User: The target is a DUF960 family protein from Enterococcus hirae: MYLISKQIKTKLSMELIDTLWQFYQEGYPDCKEKDAYQLFMIQRSNIIMWQEVSESKKIVRCDSMTENDMEVWIIFDDKNYTMMFPENY

The starting design is a 92-residue minibinder: MSKKEKEIIEKIIEILKEILKILRKLIEKITGPLFVKYKPPAGFAGSEENSGFDYDDEDTEEYENNPFYQIKAIISEPLHYLIRKLHKLLKQ

Predicted starting complex, target first:
Amino acid sequence: MYLISKQIKTKLSMELIDTLWQFYQEGYPDCKEKDAYQLFMIQRSNIIMWQEVSESKKIVRCDSMTENDMEVWIIFDDKNYTMMFPENY
Amino acid sequence: MSKKEKEIIEKIIEILKEILKILRKLIEKITGPLFVKYKPPAGFAGSEENSGFDYDDEDTEEYENNPFYQIKAIISEPLHYLIRKLHKLLKQ
């Protein structure tokens, strides 16, 4: 099941939300398997995605149209994929 | 790391996850649901649901003015950080 926090729903455009899921689905160029915790830093012209257990990182140029940098998480636990801000956890 | 030590760390992770689950449920009794269903666009591998958005909810505004979100974040953020570090330790 795919979930988003209410704060994500309120603060991010649906286009940006869809983009984050697309980057999640694409995974990493080094083909490392995704860990349960995927971390995103959303910047005005970039989205940075990384994981800490099987250390990997990608940077994708895109216009996020954000005013300020944002950190977003996608967490996989027990069949659920959940997008949230760190404070939503 | 020994097999016994790895099992202990895994048990600690499960306990921390249970604490976070209980906290979420307690806060949700006060605030209503914290998360809503999202349907990813069609054509994504691993998606089992059709495209579309199911996020229609009534008046759950003012997250930032709700002190219960702040309390939850203060408690949950260190636990979440600890879980992430313990997962990394298991992979060494």

How does it sit?

Model: Binder residues L34 to Y38 pair backbone to backbone with the target's opening stretch. The binder's second helix meets target K6, Q7 and K11, while its third lies across target Y37, W73 and Y89. All structures and binding changes here are computed, not measured.

User: What about K to R at position 37, F to Q at position 44 and K to Y at position 91?

Model: Binder K37 touches target M1, F44 target W21 and Q25, and K91 target V53. Predicted binding is about the same. Q44 loses its contacts, but binder P40 reaches target W21, perhaps compensating.

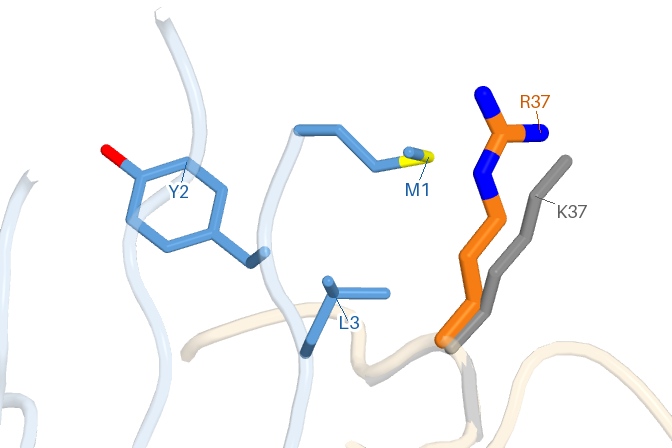
K to R at position 37 (old gray, new orange), with target M1, Y2 and L3 (blue). Only one of the repeated predictions is pictured each time, with dashes for its possible hydrogen bonds; some don't hold up in repeat predictions, and the text doesn't count them.

User: P to E at position 33, A to D at position 73 and H to L at position 80?

Model: P33's backbone bonds to target K6, A73 touches target E87, and H80 meets target Y37, W73 and Y89. Predicted binding is weaker. No reliable pose emerges, so repulsion between D73 and target E87 is only a guess.

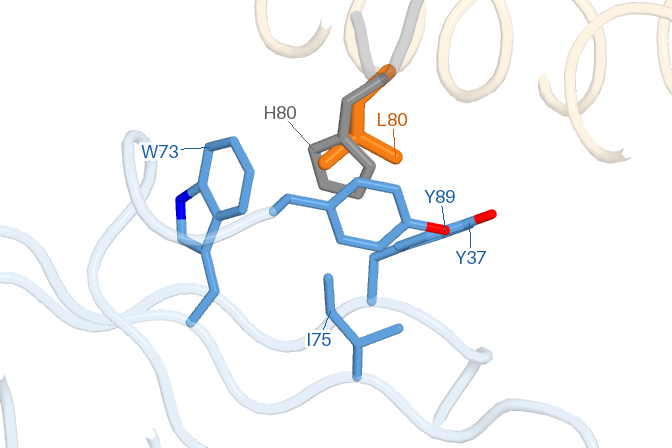
H to L at position 80, with target Y37, W73 and Y89.

User: L to T at position 34, K to L at position 37 and K to Y at position 72?

Model: L34 pairs with target K6, K37 touches target M1, and K72 bonds to the target backbone at N88 and Y89. This weakens predicted binding. The placement is uncertain, and no single swap can be blamed.

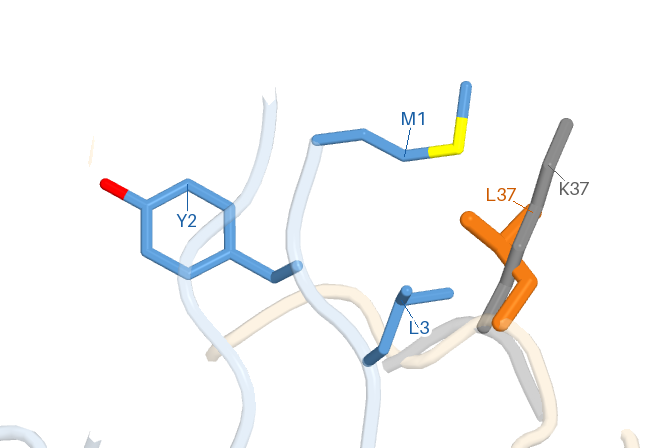
K to L at position 37, with target M1, Y2 and L3.

User: Y to D at position 38, S to I at position 47 and H to M at position 80?

Model: Y38 covers a patch including target I4, M14 and W21, S47 grazes target Y2, and H80 meets the target's aromatic cluster. Predicted binding holds level. D38 sits near the like-charged target D18 but keeps its backbone pairing, which may matter more. M80 still touches the cluster, while I47 has no lasting contact.

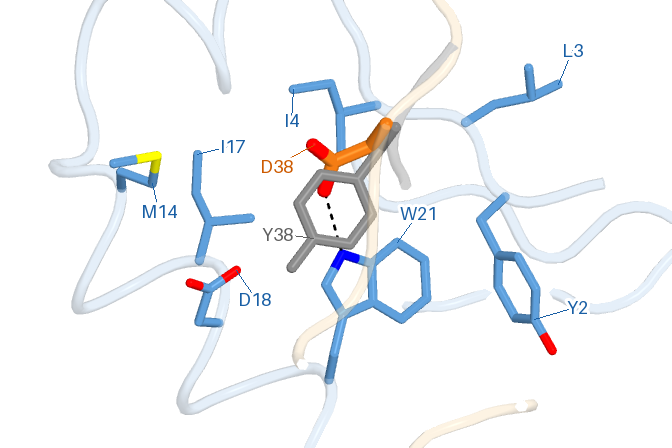
Y to D at position 38, with target Y2, I4, D18 and W21.

User: S to A at position 76?

Model: S76 hydrogen-bonds to the backbone of target Y89. Predicted binding hardly changes. Alanine only brushes that residue, so the bond seems dispensable.

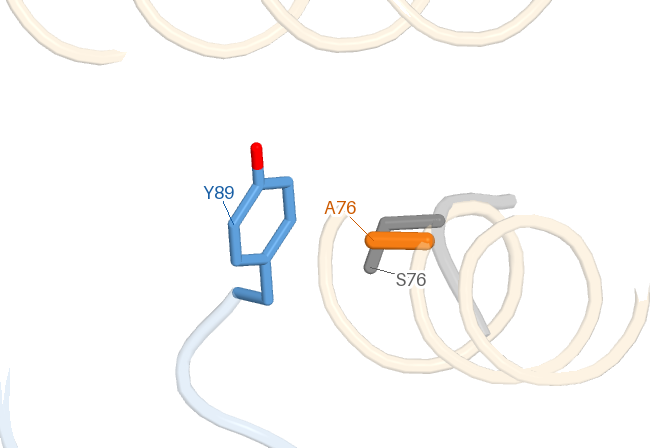
S to A at position 76, with target Y89.

User: T to D at position 60?

Model: T60 rests against target K6. Predicted binding stays similar. D60 skims target K6, K9 and T10, apparently too loosely for its charge to help.

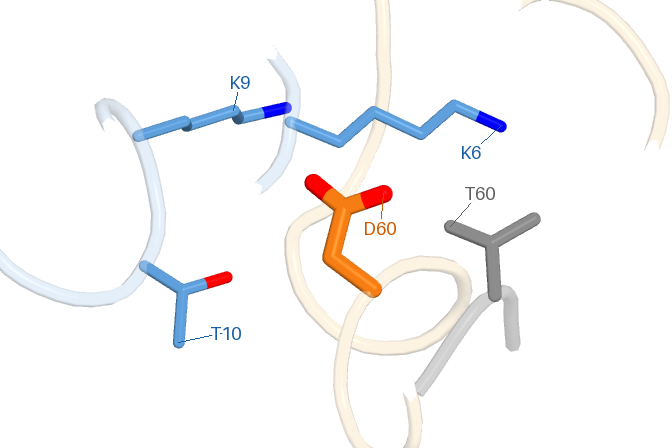
T to D at position 60, with target K6, K9 and T10.

User: F to Y at position 35, I to W at position 83 and R to M at position 84?

Model: F35 lies on target L3 to S5, T82 and M84. I83 and R84 touch target Y37, and R84 forms a salt bridge with target E52. Predicted binding is comparable, though the pose is too uncertain to explain why.

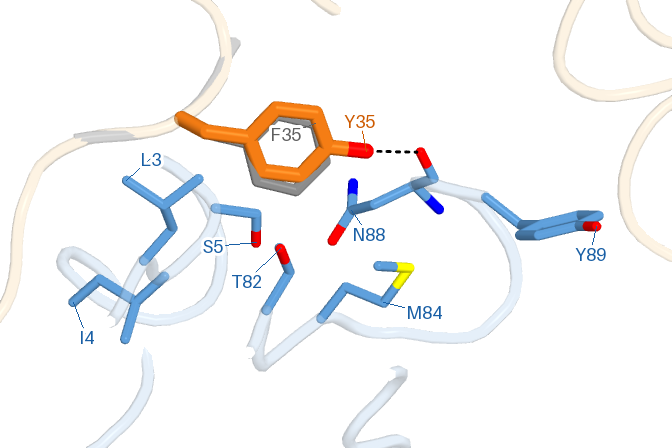
F to Y at position 35, with target L3, T82 and M84.

User: E to K at position 49 and F to Y at position 53?

Model: Neither holds a steady contact. Predicted binding is essentially unchanged. Y53 reaches target I4, K9 and M14, so added contact need not bring a gain.

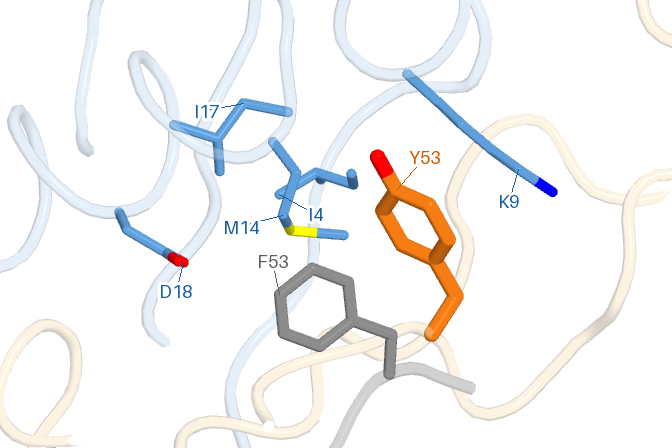
F to Y at position 53, with target I4, K9 and M14.

User: K to N at position 17 and F to N at position 44?

Model: K17 grazes target D77, and F44 covers target W21 and Q25. Little changes in predicted binding. N44 lets go, but new hydrogen bonds from binder P41 and S51 may offset that.

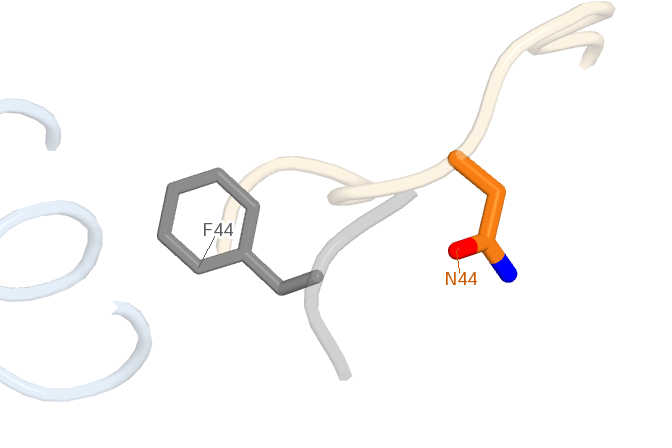
F to N at position 44, with the old binder laid onto the new pose.

User: T to D at position 60, E to R at position 77 and P to L at position 78?

Model: T60 touches target K6, E77 brushes target P86, and P78 has no steady partner. Predicted binding is stronger, and this becomes the working design. R77 settles against target P86, and binder Y69 bonds to target E87 and N88. D60 and L78 make no lasting contact. Removing proline may steady the third helix, though that swap is not isolated.

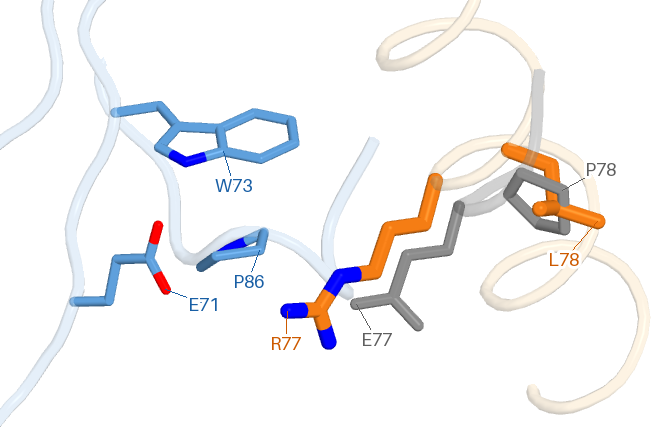
E to R at position 77 and P to L at position 78, with target E71, W73 and P86.

User: N to E at position 50?

Model: N50 has no stable target contact. Predicted binding roughly matches the working design's, probably because E50 finds no partner either.

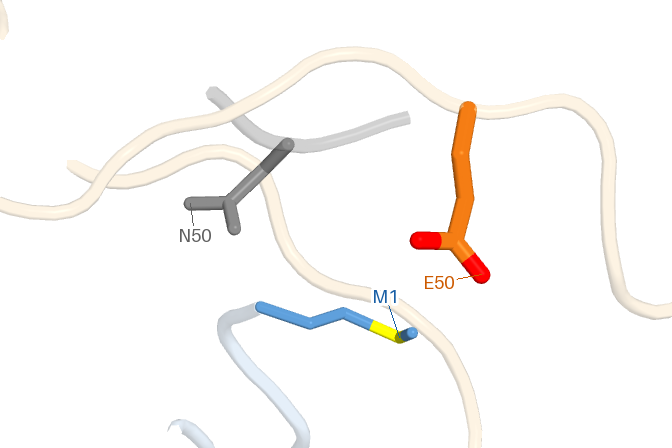
N to E at position 50, with target M1 and the old binder laid onto the new pose.

User: E to D at position 64 and K to E at position 88?

Model: Both form salt bridges, E64 with target K11 and K88 with target E55. Predicted binding is far weaker, with no dependable pose. The reversed charge at 88 may repel target E55, although the shorter D64 could contribute.

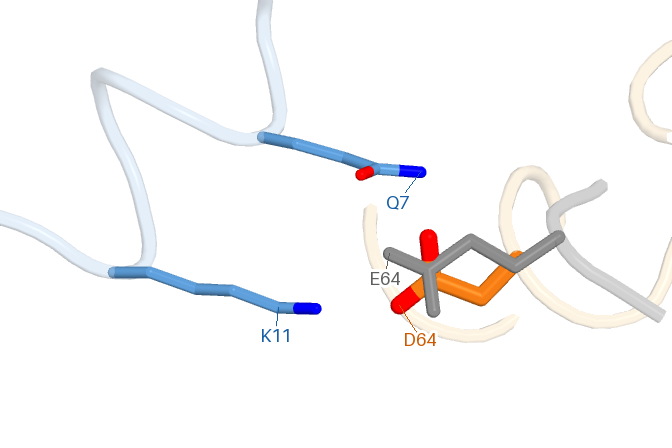
E to D at position 64, laid onto the earlier pose, with target Q7 and K11.

User: E to H at position 61 and E to T at position 64?

Model: E61 has no steady partner, while E64 holds target Q7 and K11. Predicted binding barely moves. T64 touches target Q7 and H61 grazes it. The lost salt bridge appears expendable, which casts more suspicion on E88 in the previous design.

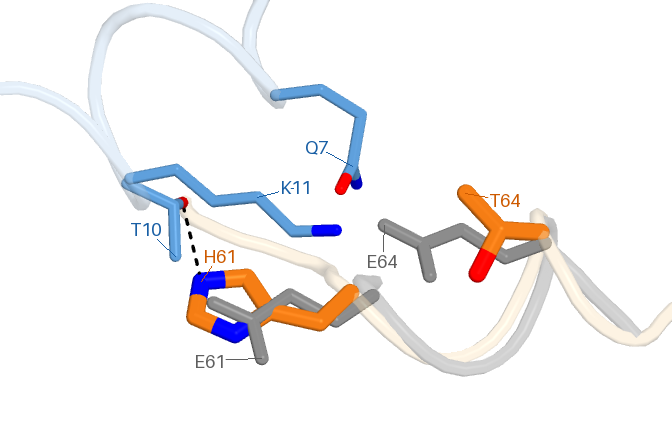
E to H at position 61 and E to T at position 64, with target Q7, T10 and K11.

User: R to K at position 24?

Model: R24, in the first helix, only just reaches target Y89. The swap strengthens predicted binding and joins the working design. K24 lies against that tyrosine, and binder H87 gains contact with target V53. The slimmer lysine probably fits beside the ring more easily.

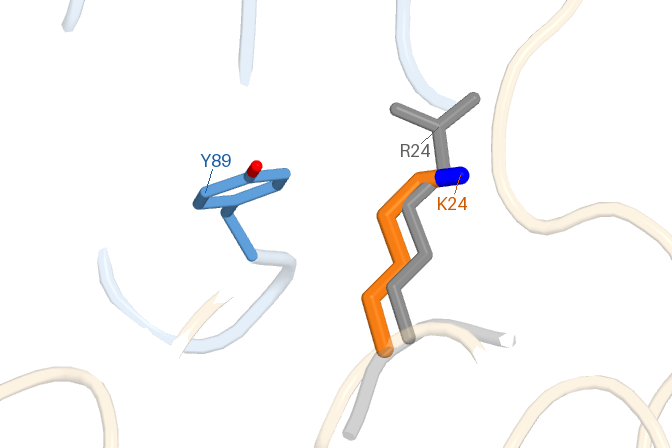
R to K at position 24, with target Y89.

User: H to R at position 80 and K to R at position 91?

Model: H80 sits among target Y37, W73 and Y89, bonding to the first, and K91 touches target V53. Predicted binding comes out much weaker. The pose is unresolved, but a long, charged arginine may suit the aromatic cluster poorly.

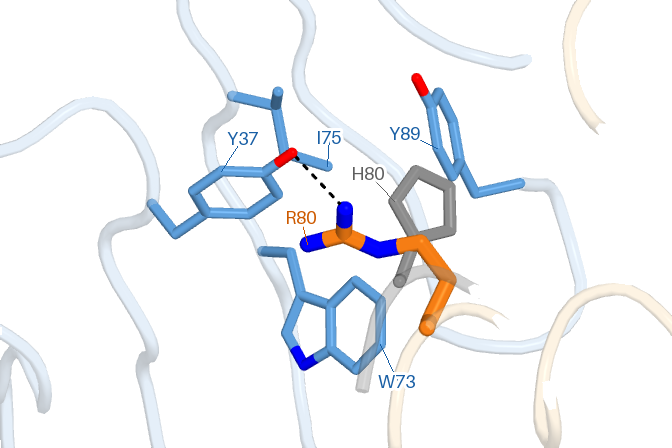
H to R at position 80, with target Y37, W73 and Y89.

User: P to I at position 41 and K to P at position 91?

Model: P41 touches target D18, and K91 target V53. The result is weaker predicted binding. I41 keeps its contact, P91 has none, and binder F44 loses target W21. The loop may shift, or proline may fray the helix end.

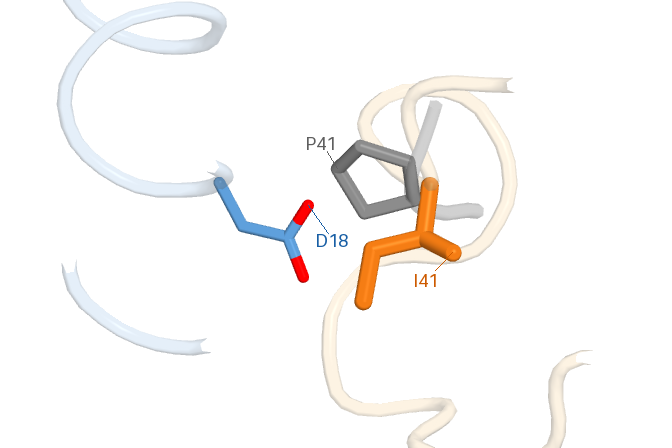
P to I at position 41, with target D18.

User: F to Y at position 53 and K to N at position 72?

Model: F53 skims target I4, and K72 bonds to the target backbone at N88 and Y89. Predicted binding is stronger, so both swaps enter the working design. Y53 has no steady contact. N72 loses those bonds but stays against target Y89, which trades binder L20 and F35 for I27, L34 and Y69. That reseating may explain the gain.

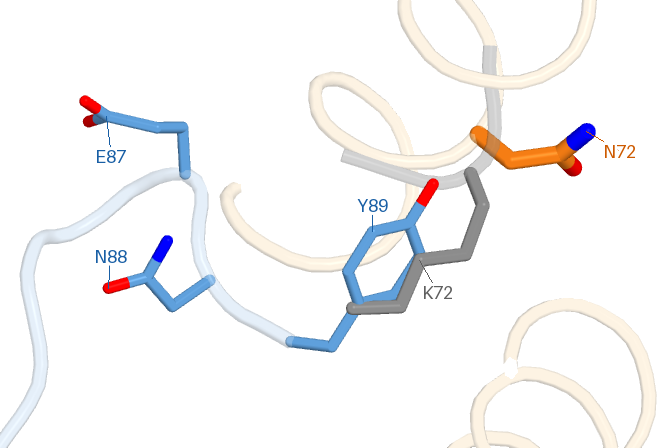
K to N at position 72, with target E87, N88 and Y89.

User: K to R at position 17, N to I at position 72 and S to Y at position 76?

Model: K17 now forms a salt bridge with target D77, while N72 and S76 touch target Y89. Predicted binding becomes far weaker. Without a trustworthy pose, crowding of that tyrosine by bulkier side chains remains an inference.

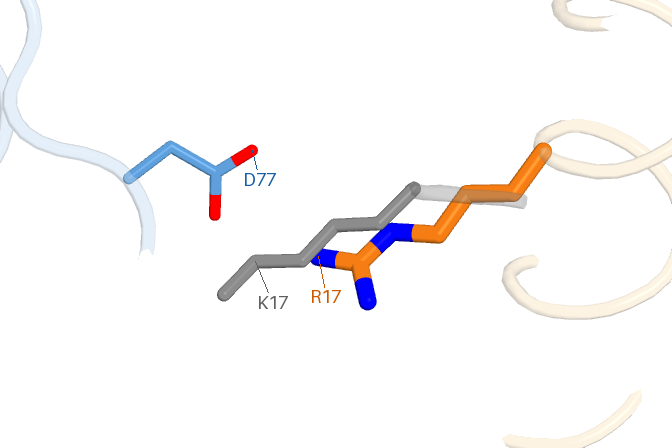
K to R at position 17, with target D77.

User: S to A at position 76 and H to Q at position 87?

Model: S76 rests on target Y89, and H87 on target V53. Stronger predicted binding carries both into the working design. Both contacts persist, and binder K88 also reaches target V53. A76 alone was neutral earlier, so the gain may reflect Q87 or the changed surroundings of position 76.

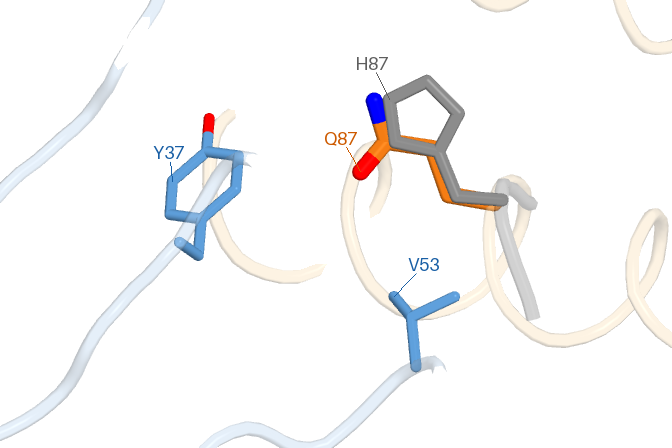
H to Q at position 87, with target Y37 and V53.

User: Which design is best overall?

Model: The current working design: MSKKEKEIIEKIIEILKEILKILKKLIEKITGPLFVKYKPPAGFAGSEENSGYDYDDEDDEEYENNPFYQINAIIARLLHYLIRKLQKLLKQ

It carries K24, Y53, D60, N72, A76, R77, L78 and Q87. Its predicted binding is far stronger than the starting design's, and its interface is confidently modelled.

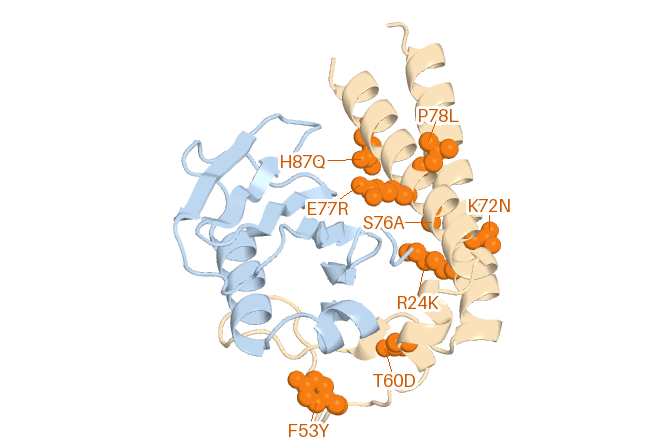
The final complex, target pale blue and binder pale orange, with changed side chains as orange spheres.

User: What does this target want from a binder?

Model: The predictions favor backbone pairing with target Y2, I4 and K6, with binder F35 and V36 adding nonpolar contact. They also favor a snug pocket for target Y89, lined by binder L23, K24, I27, L34 and Y69, with small side chains at 72, 73 and 76.

Along the third helix, histidine at 80 suits target Y37 and W73, and methionine appears tolerated. Positive side chains at 77, 84 and 88 complement target E71, E52 and E55, while binder Q87 and K91 cover target V53.

The predictions argue against bulk at 72 and 76, arginine at 80, negative charge at 73 or 88, and proline at 91, though each warning comes from swaps made in combination.